# Reading a nanobody's interface with phosphinothricin acetyltransferase

The target is phosphinothricin acetyltransferase from Pseudomonadota: MSFTVEVSIYLSHQITSRGLGTQLYNALFSSLREKSVHIVIGGITLPNAASIALHEKFGMEKVAHFKEVGYKFGKWLDVGYWQVKLDK

The starting nanobody, numbered sequentially along its chain: EVQLVESGGGLVQAGGSLRLSCVASGITVDSYTLAWYRQPPGNERDWVATINRDKVTYADSVKGRFTVSRDNAKNTLYLQMNSLEPEDTATYYCWDLNDDIWGQGTLVTVSS

Structure prediction before any mutation:
Amino acid sequence: MSFTVEVSIYLSHQITSRGLGTQLYNALFSSLREKSVHIVIGGITLPNAASIALHEKFGMEKVAHFKEVGYKFGKWLDVGYWQVKLDK
Amino acid sequence: EVQLVESGGGLVQAGGSLRLSCVASGITVDSYTLAWYRQPPGNERDWVATINRDKVTYADSVKGRFTVSRDNAKNTLYLQMNSLEPEDTATYYCWDLNDDIWGQGTLVTVSS
Repeated sequence: MSFTVEVSIYLSHQITSRGLGTQLYNALFSSLREKSVHIVIGGITLPNAASIALHEKFGMEKVAHFKEVGYKFGKWLDVGYWQVKLDK
Repeated sequence: EVQLVESGGGLVQAGGSLRLSCVASGITVDSYTLAWYRQPPGNERDWVATINRDKVTYADSVKGRFTVSRDNAKNTLYLQMNSLEPEDTATYYCWDLNDDIWGQGTLVTVSS
């Protein structure tokens, strides 16, 4: 039996610069493989080049873009979604 | 059983080119998410490129110089490396993201 799982991870620039996002996603994907997950979906508040690069490193592909659905520091921000098929 | 076998490594002069191969068994290279990583001597593995179906994403350090391709009939993933620099010296690995399986690696040495 396979499931769809959405993962949202906030990564600071410090964490991204030190490769900690990759370590986090390695551990996450290891756990998801054990649970027979079919699709992994990750949401990214945009713009965020470092997070996009992380998701693409794991083979994830942008599948959605919602305009002005996030709110931070007095401004509206877009949210994009990336996904990858994890099972065979 | 999933197996990935890299080959094509060797000694090459700076500015030169080299093509690495990753022959897969137990999976099909056209339907799995595969990646190239490299481990410079004394350092951690660095991501090089990932292919998922027909989309390839590259690390900034190799964009424009390295190209990933595959031959589905031979079930083989390729890494074409052009304009090689001494900093590209590393053991190169093929990775099956879906199964978390790595190959044994092939050594590339770029001399100045």

All structures here are predicted, and every shift in binding is a computational model's assessment of them rather than a measurement.

## CDR3 and CDR1 beside the target's C-terminal end

The first candidate carries Asn98→Leu in CDR3, where the asparagine hydrogen-bonds to the backbone of target Lys85 and Leu86. It scores below the starting design, which remains the current lead. The variant cannot be placed reliably on the target, probably because leucine has no polar group to offer that backbone.

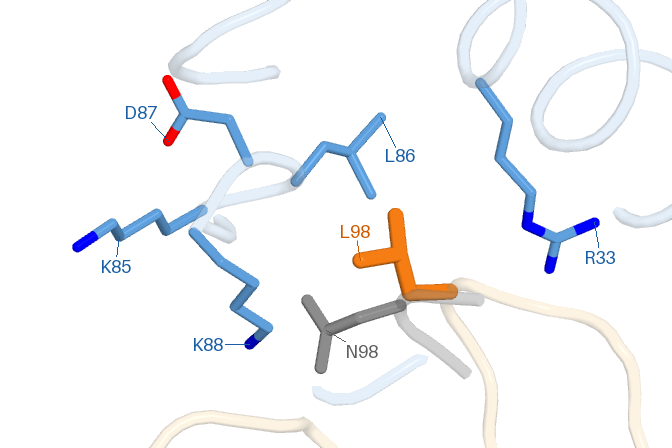
Asn98→Leu near target Lys85 and Leu86, with the old side chain in gray, the new one in orange and target residues in blue. These views use one predicted model apiece and draw its polar contacts as dashes; a bond that most other predictions lack is treated as absent in the text.

Thr33→Val changes a CDR1 residue that only grazes target Phe58, Gly59 and Val84. The result is a predicted gain, and this candidate becomes the current lead. Valine keeps the same light contacts, while binder Lys55 picks up a salt bridge to target Glu56. Trading a hydroxyl for a methyl at nearly constant size plausibly suits these nonpolar neighbours.

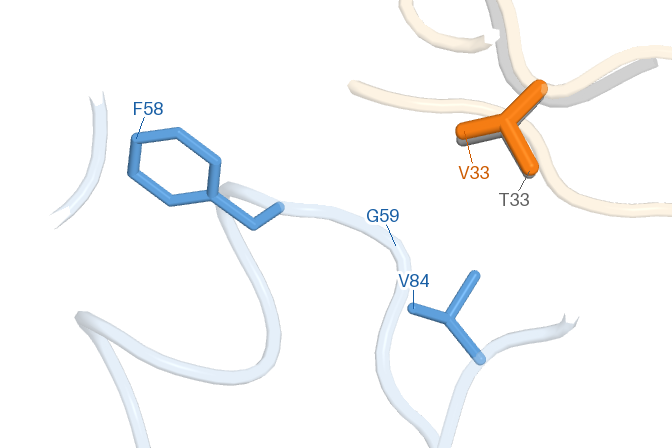
Thr33→Val beside target Phe58, Gly59 and Val84.

Next door, Tyr32→Leu replaces a ring that rests against target Lys88. The change is predicted to be neutral and is not kept. Leucine leans on the same lysine, and binder Ile27 joins it, which suggests that this contact does not require an aromatic ring.

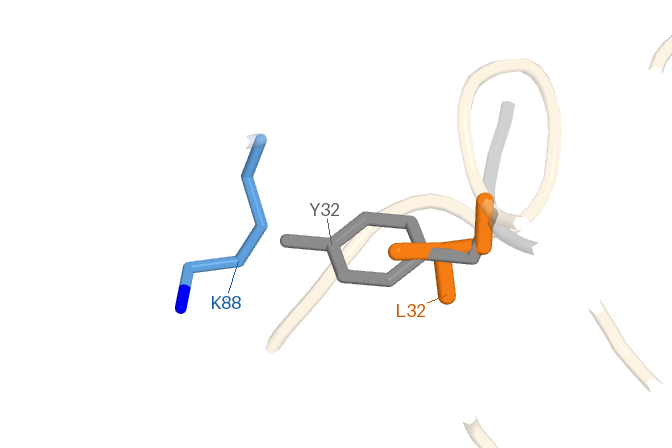
Tyr32→Leu next to target Lys88.

## The contacts around target Lys57 and Phe58

In CDR2, Thr50→Asp alters a residue that hydrogen-bonds to the backbone of target Lys57. Predicted affinity is far lower, and no dependable binding arrangement emerges. If the threonine hydroxyl donates to a backbone carbonyl, a charged aspartate cannot take over, and it would also be costly to strip of water.

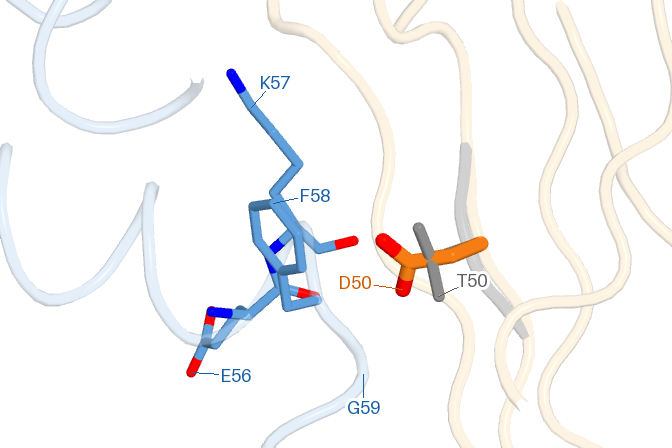
Thr50→Asp, overlaid on the earlier design's pose, with target Glu56, Lys57 and Phe58.

Leu97→Arg acts on a CDR3 residue whose side chain nestles against target Phe29 and Phe58 while its backbone hydrogen-bonds to target Arg33. This is predicted to weaken binding greatly. The model cannot settle on a complex, likely because a positive charge fits poorly on a hydrophobic patch that already has an arginine beside it.

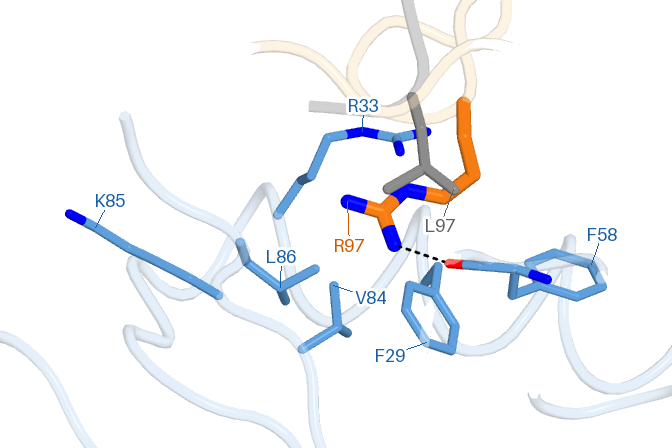
Leu97→Arg among target Phe29, Arg33 and Phe58.

Thr57→Trp changes a CDR2 residue whose only partner is target Glu56. The candidate scores far above the current lead and takes its place, bringing Val33 along. Tryptophan lies across target Glu56, Gly59, Met60 and Glu61, although binder Lys55 loses its salt bridge to target Glu56. The broad ring covers surface that threonine cannot reach, which appears to outweigh the lost charge pair.

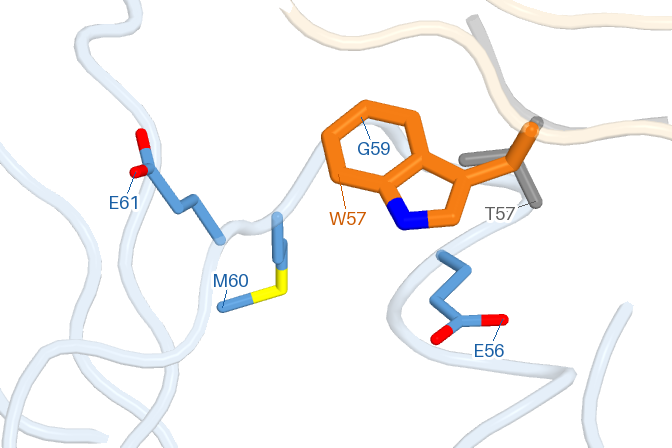
Thr57→Trp with target Glu56, Gly59, Met60 and Glu61.

## Across the three CDRs

Back in CDR1, Val33→Tyr replaces a side chain that now brushes target Phe58, Gly59, Val84 and Lys85. A large predicted loss follows, so valine stays. The variant has no trustworthy placement, and crowding is the likely cause: light contact does not mean there is room for a ring.

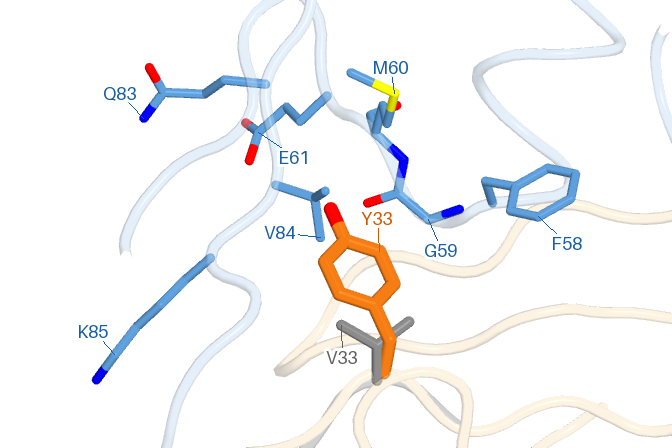
Val33→Tyr, superimposed on the earlier design's pose, near target Phe58, Gly59, Val84 and Lys85.

Ser31→Thr adds a methyl group to a CDR1 residue with no consistent target contact. Predicted affinity is essentially unchanged, and serine is retained. Threonine finds no steady partner either, so the position probably lies outside the working interface.

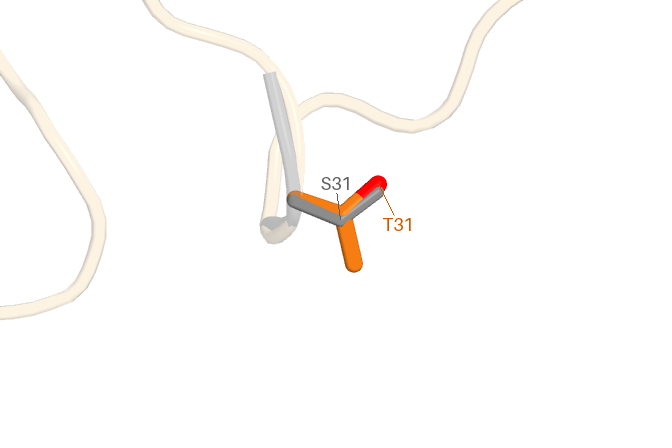
Ser31→Thr, with no target residue near enough to draw.

With Asn52→Asp, the change falls on a CDR2 amide that hydrogen-bonds to the backbone of target Gly59. It is predicted to be strongly deleterious, and the bound geometry becomes uncertain. The two side chains are almost the same shape, so the likely problem is exchanging a hydrogen-bond donor for a negative charge.

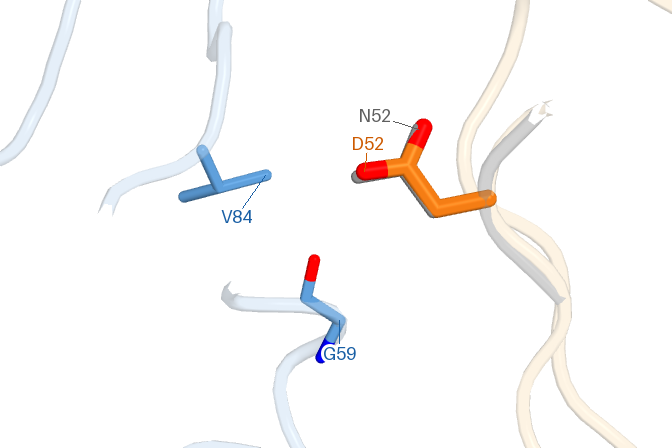
Asn52→Asp, laid over the earlier design's pose, beside target Gly59 and Val84.

Trp95→Phe shrinks a CDR3 aromatic that makes only glancing contact with target Arg33 and Phe58. This candidate scores far below the current lead. Phenylalanine holds no steady contact, but losing so little hardly explains so large a drop. The tryptophan may also support the shape of CDR3.

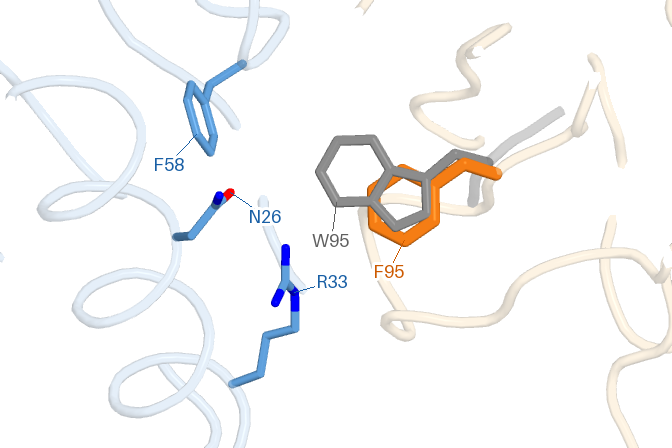
Trp95→Phe with target Asn26, Arg33 and Phe58.

Thr50→Leu returns to the binder residue that hydrogen-bonds to the backbone of target Lys57. The predicted loss is large, and the complex cannot be modelled with confidence. Since leucine is uncharged, charge alone is unlikely to explain this position. Both leucine and aspartate lack threonine's hydroxyl and alter its compact shape.

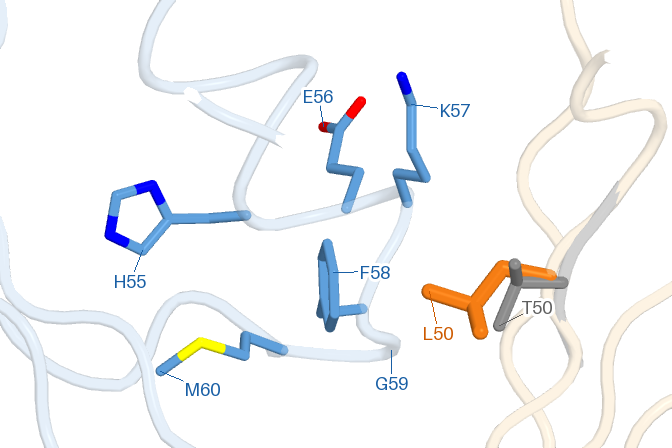
Thr50→Leu, overlaid on the earlier design's pose, near target Glu56, Lys57, Phe58 and Gly59.

Leu97→Tyr puts a phenol ring where the binder's leucine meets target Phe29 and Phe58. Predicted affinity is much lower, with no reliable docking to inspect. Pairing aromatics can look attractive, but a rigid ring may not fit here, and its hydroxyl could end up buried without a partner.

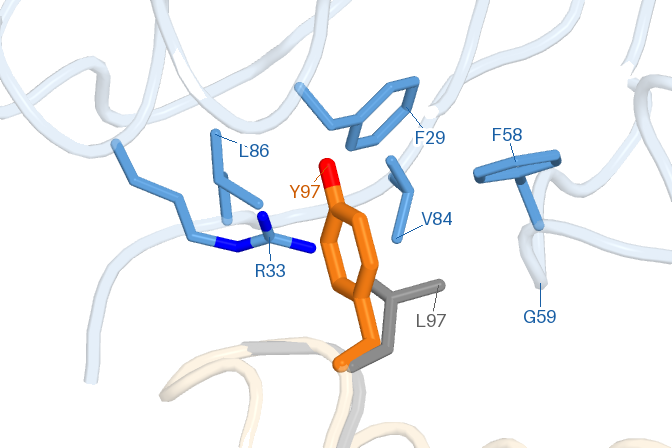
Leu97→Tyr, superimposed on the earlier design's pose, among target Phe29, Phe58, Val84 and Leu86.

## CDR2 along target Glu56 to Glu61, and CDR3 at Phe29

Arg53→Ser shortens a CDR2 residue that forms a salt bridge with target Glu61 in the current lead. The two designs score about level, and arginine stays. Serine makes no lasting target contact, so the bridge seems to add little, as is common for charge pairs exposed to water.

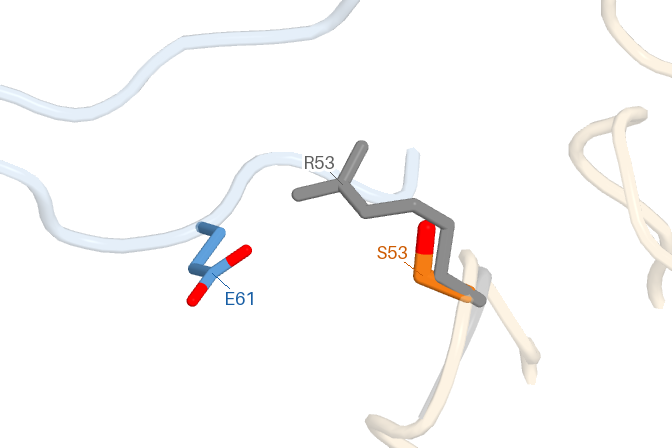
Arg53→Ser near target Glu61.

Thr50→Ile keeps threonine's branching at the beta carbon, at the site of the hydrogen bond to the backbone of target Lys57. It is predicted to weaken binding sharply, and the nanobody's placement is again unresolved. Branching is evidently not enough. All three replacements point to a need for the hydroxyl, the small size, or both.

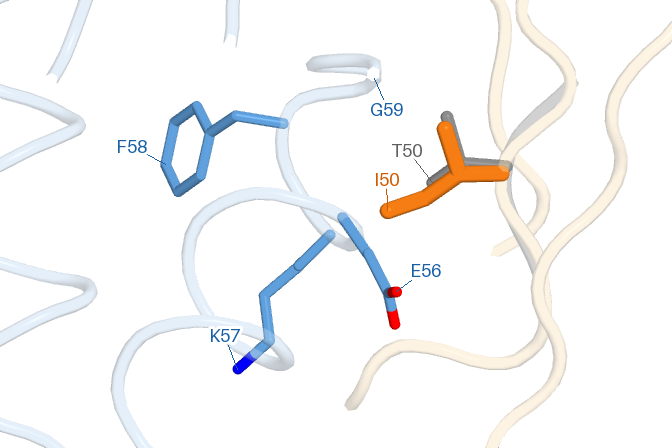
Thr50→Ile, laid over the earlier design's pose, with target Glu56, Lys57, Phe58 and Gly59.

Arg53→His offers an imidazole in place of the binder arginine paired with target Glu61. There is no clear predicted gain or loss, so the current lead stands. Like serine, histidine has no stable partner on the target, supporting the view that this salt bridge is dispensable.

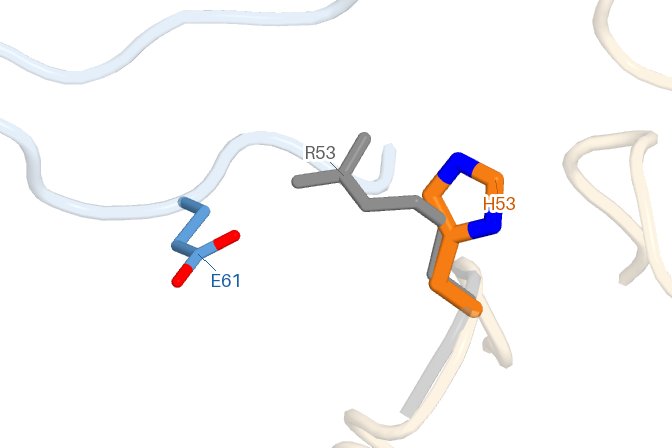
Arg53→His beside target Glu61.

Leu97→Phe brings a purely nonpolar ring to the spot where leucine touches target Phe29 and Phe58. The change is predicted to be highly deleterious and yields no convincing complex. With neither a charge nor a hydroxyl to blame, the width and rigidity of the ring become the likelier explanation for both aromatic variants.

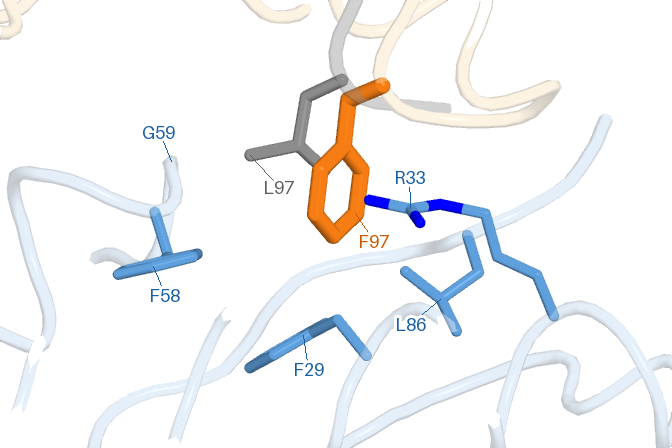
Leu97→Phe with target Phe29, Arg33, Phe58 and Leu86.

Leu97→Met sets an unbranched side chain at that same contact with target Phe29 and Phe58. Predicted affinity is higher, making this the current lead. Methionine keeps both phenylalanine contacts and the backbone hydrogen bond to target Arg33, and also reaches target Val84 and Leu86. Elsewhere, binder Trp47 gains contact with target Glu56, and binder Thr50 settles against target Lys57. A slim, flexible, nonpolar chain can probably follow a recess that rings cannot enter, without the penalty of arginine's charge.

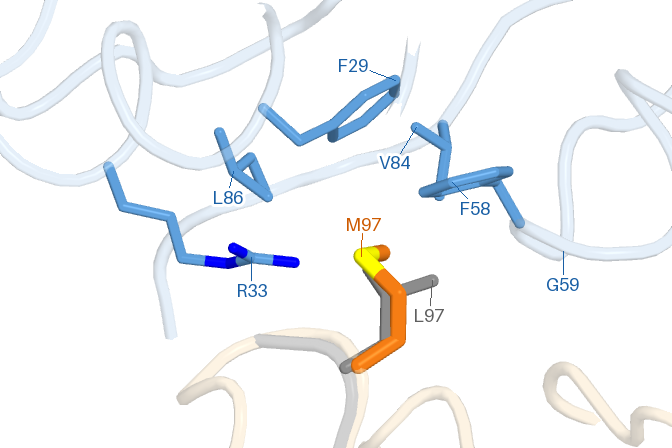
Leu97→Met among target Phe29, Phe58, Val84 and Leu86.

Trp57→Thr restores the original CDR2 residue in place of the ring spanning target Glu56, Gly59, Met60 and Glu61. It scores below the current lead, so tryptophan is kept. Threonine touches only target Glu56, and binder Trp47 loses its contact with that residue. The ring's wider coverage thus appears to matter with binder Met97 present too.

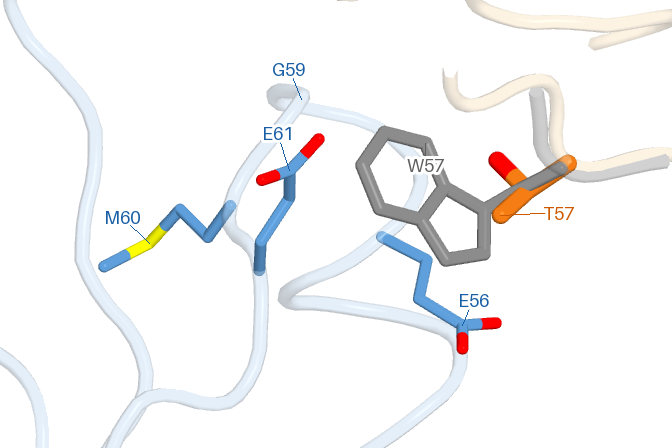
Trp57→Thr with target Glu56, Gly59, Met60 and Glu61.

## The interface as a whole

The best design overall carries Thr33→Val/Thr57→Trp/Leu97→Met. It scores far above the starting nanobody, and its interface is predicted with confidence.

Its sequence is: EVQLVESGGGLVQAGGSLRLSCVASGITVDSYVLAWYRQPPGNERDWVATINRDKVWYADSVKGRFTVSRDNAKNTLYLQMNSLEPEDTATYYCWDMNDDIWGQGTLVTVSS

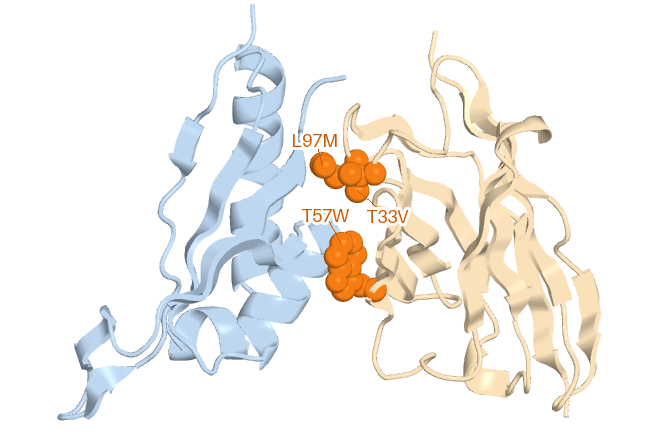
The final complex, with the target in pale blue, the binder in pale orange and the changed side chains Val33, Trp57 and Met97 as orange spheres.

The predictions favor broader packing, with a side chain shaped for each site. Binder position 57 does best with a wide aromatic over target Glu56, Gly59, Met60 and Glu61. Position 97 prefers a flexible hydrophobic chain against target Phe29, Phe58, Val84 and Leu86, and position 33 a small nonpolar one.

They also favor keeping the binder's compact polar residues that hydrogen-bond to the target backbone, Thr50, Asn52 and Asn98, along with Trp95 beside target Phe58. Binder Asp99 and Asp100 form salt bridges with target Lys88 and Arg33, respectively, though no candidate tests their worth. Binder positions 31, 32 and 53 tolerate the changes tried without any predicted benefit.

On the binder, the predictions argue against rings or a positive charge at 97, a bulky ring at 33, smaller side chains at 57 or 95, and trading a backbone-bonding side chain for an acidic or purely hydrophobic one.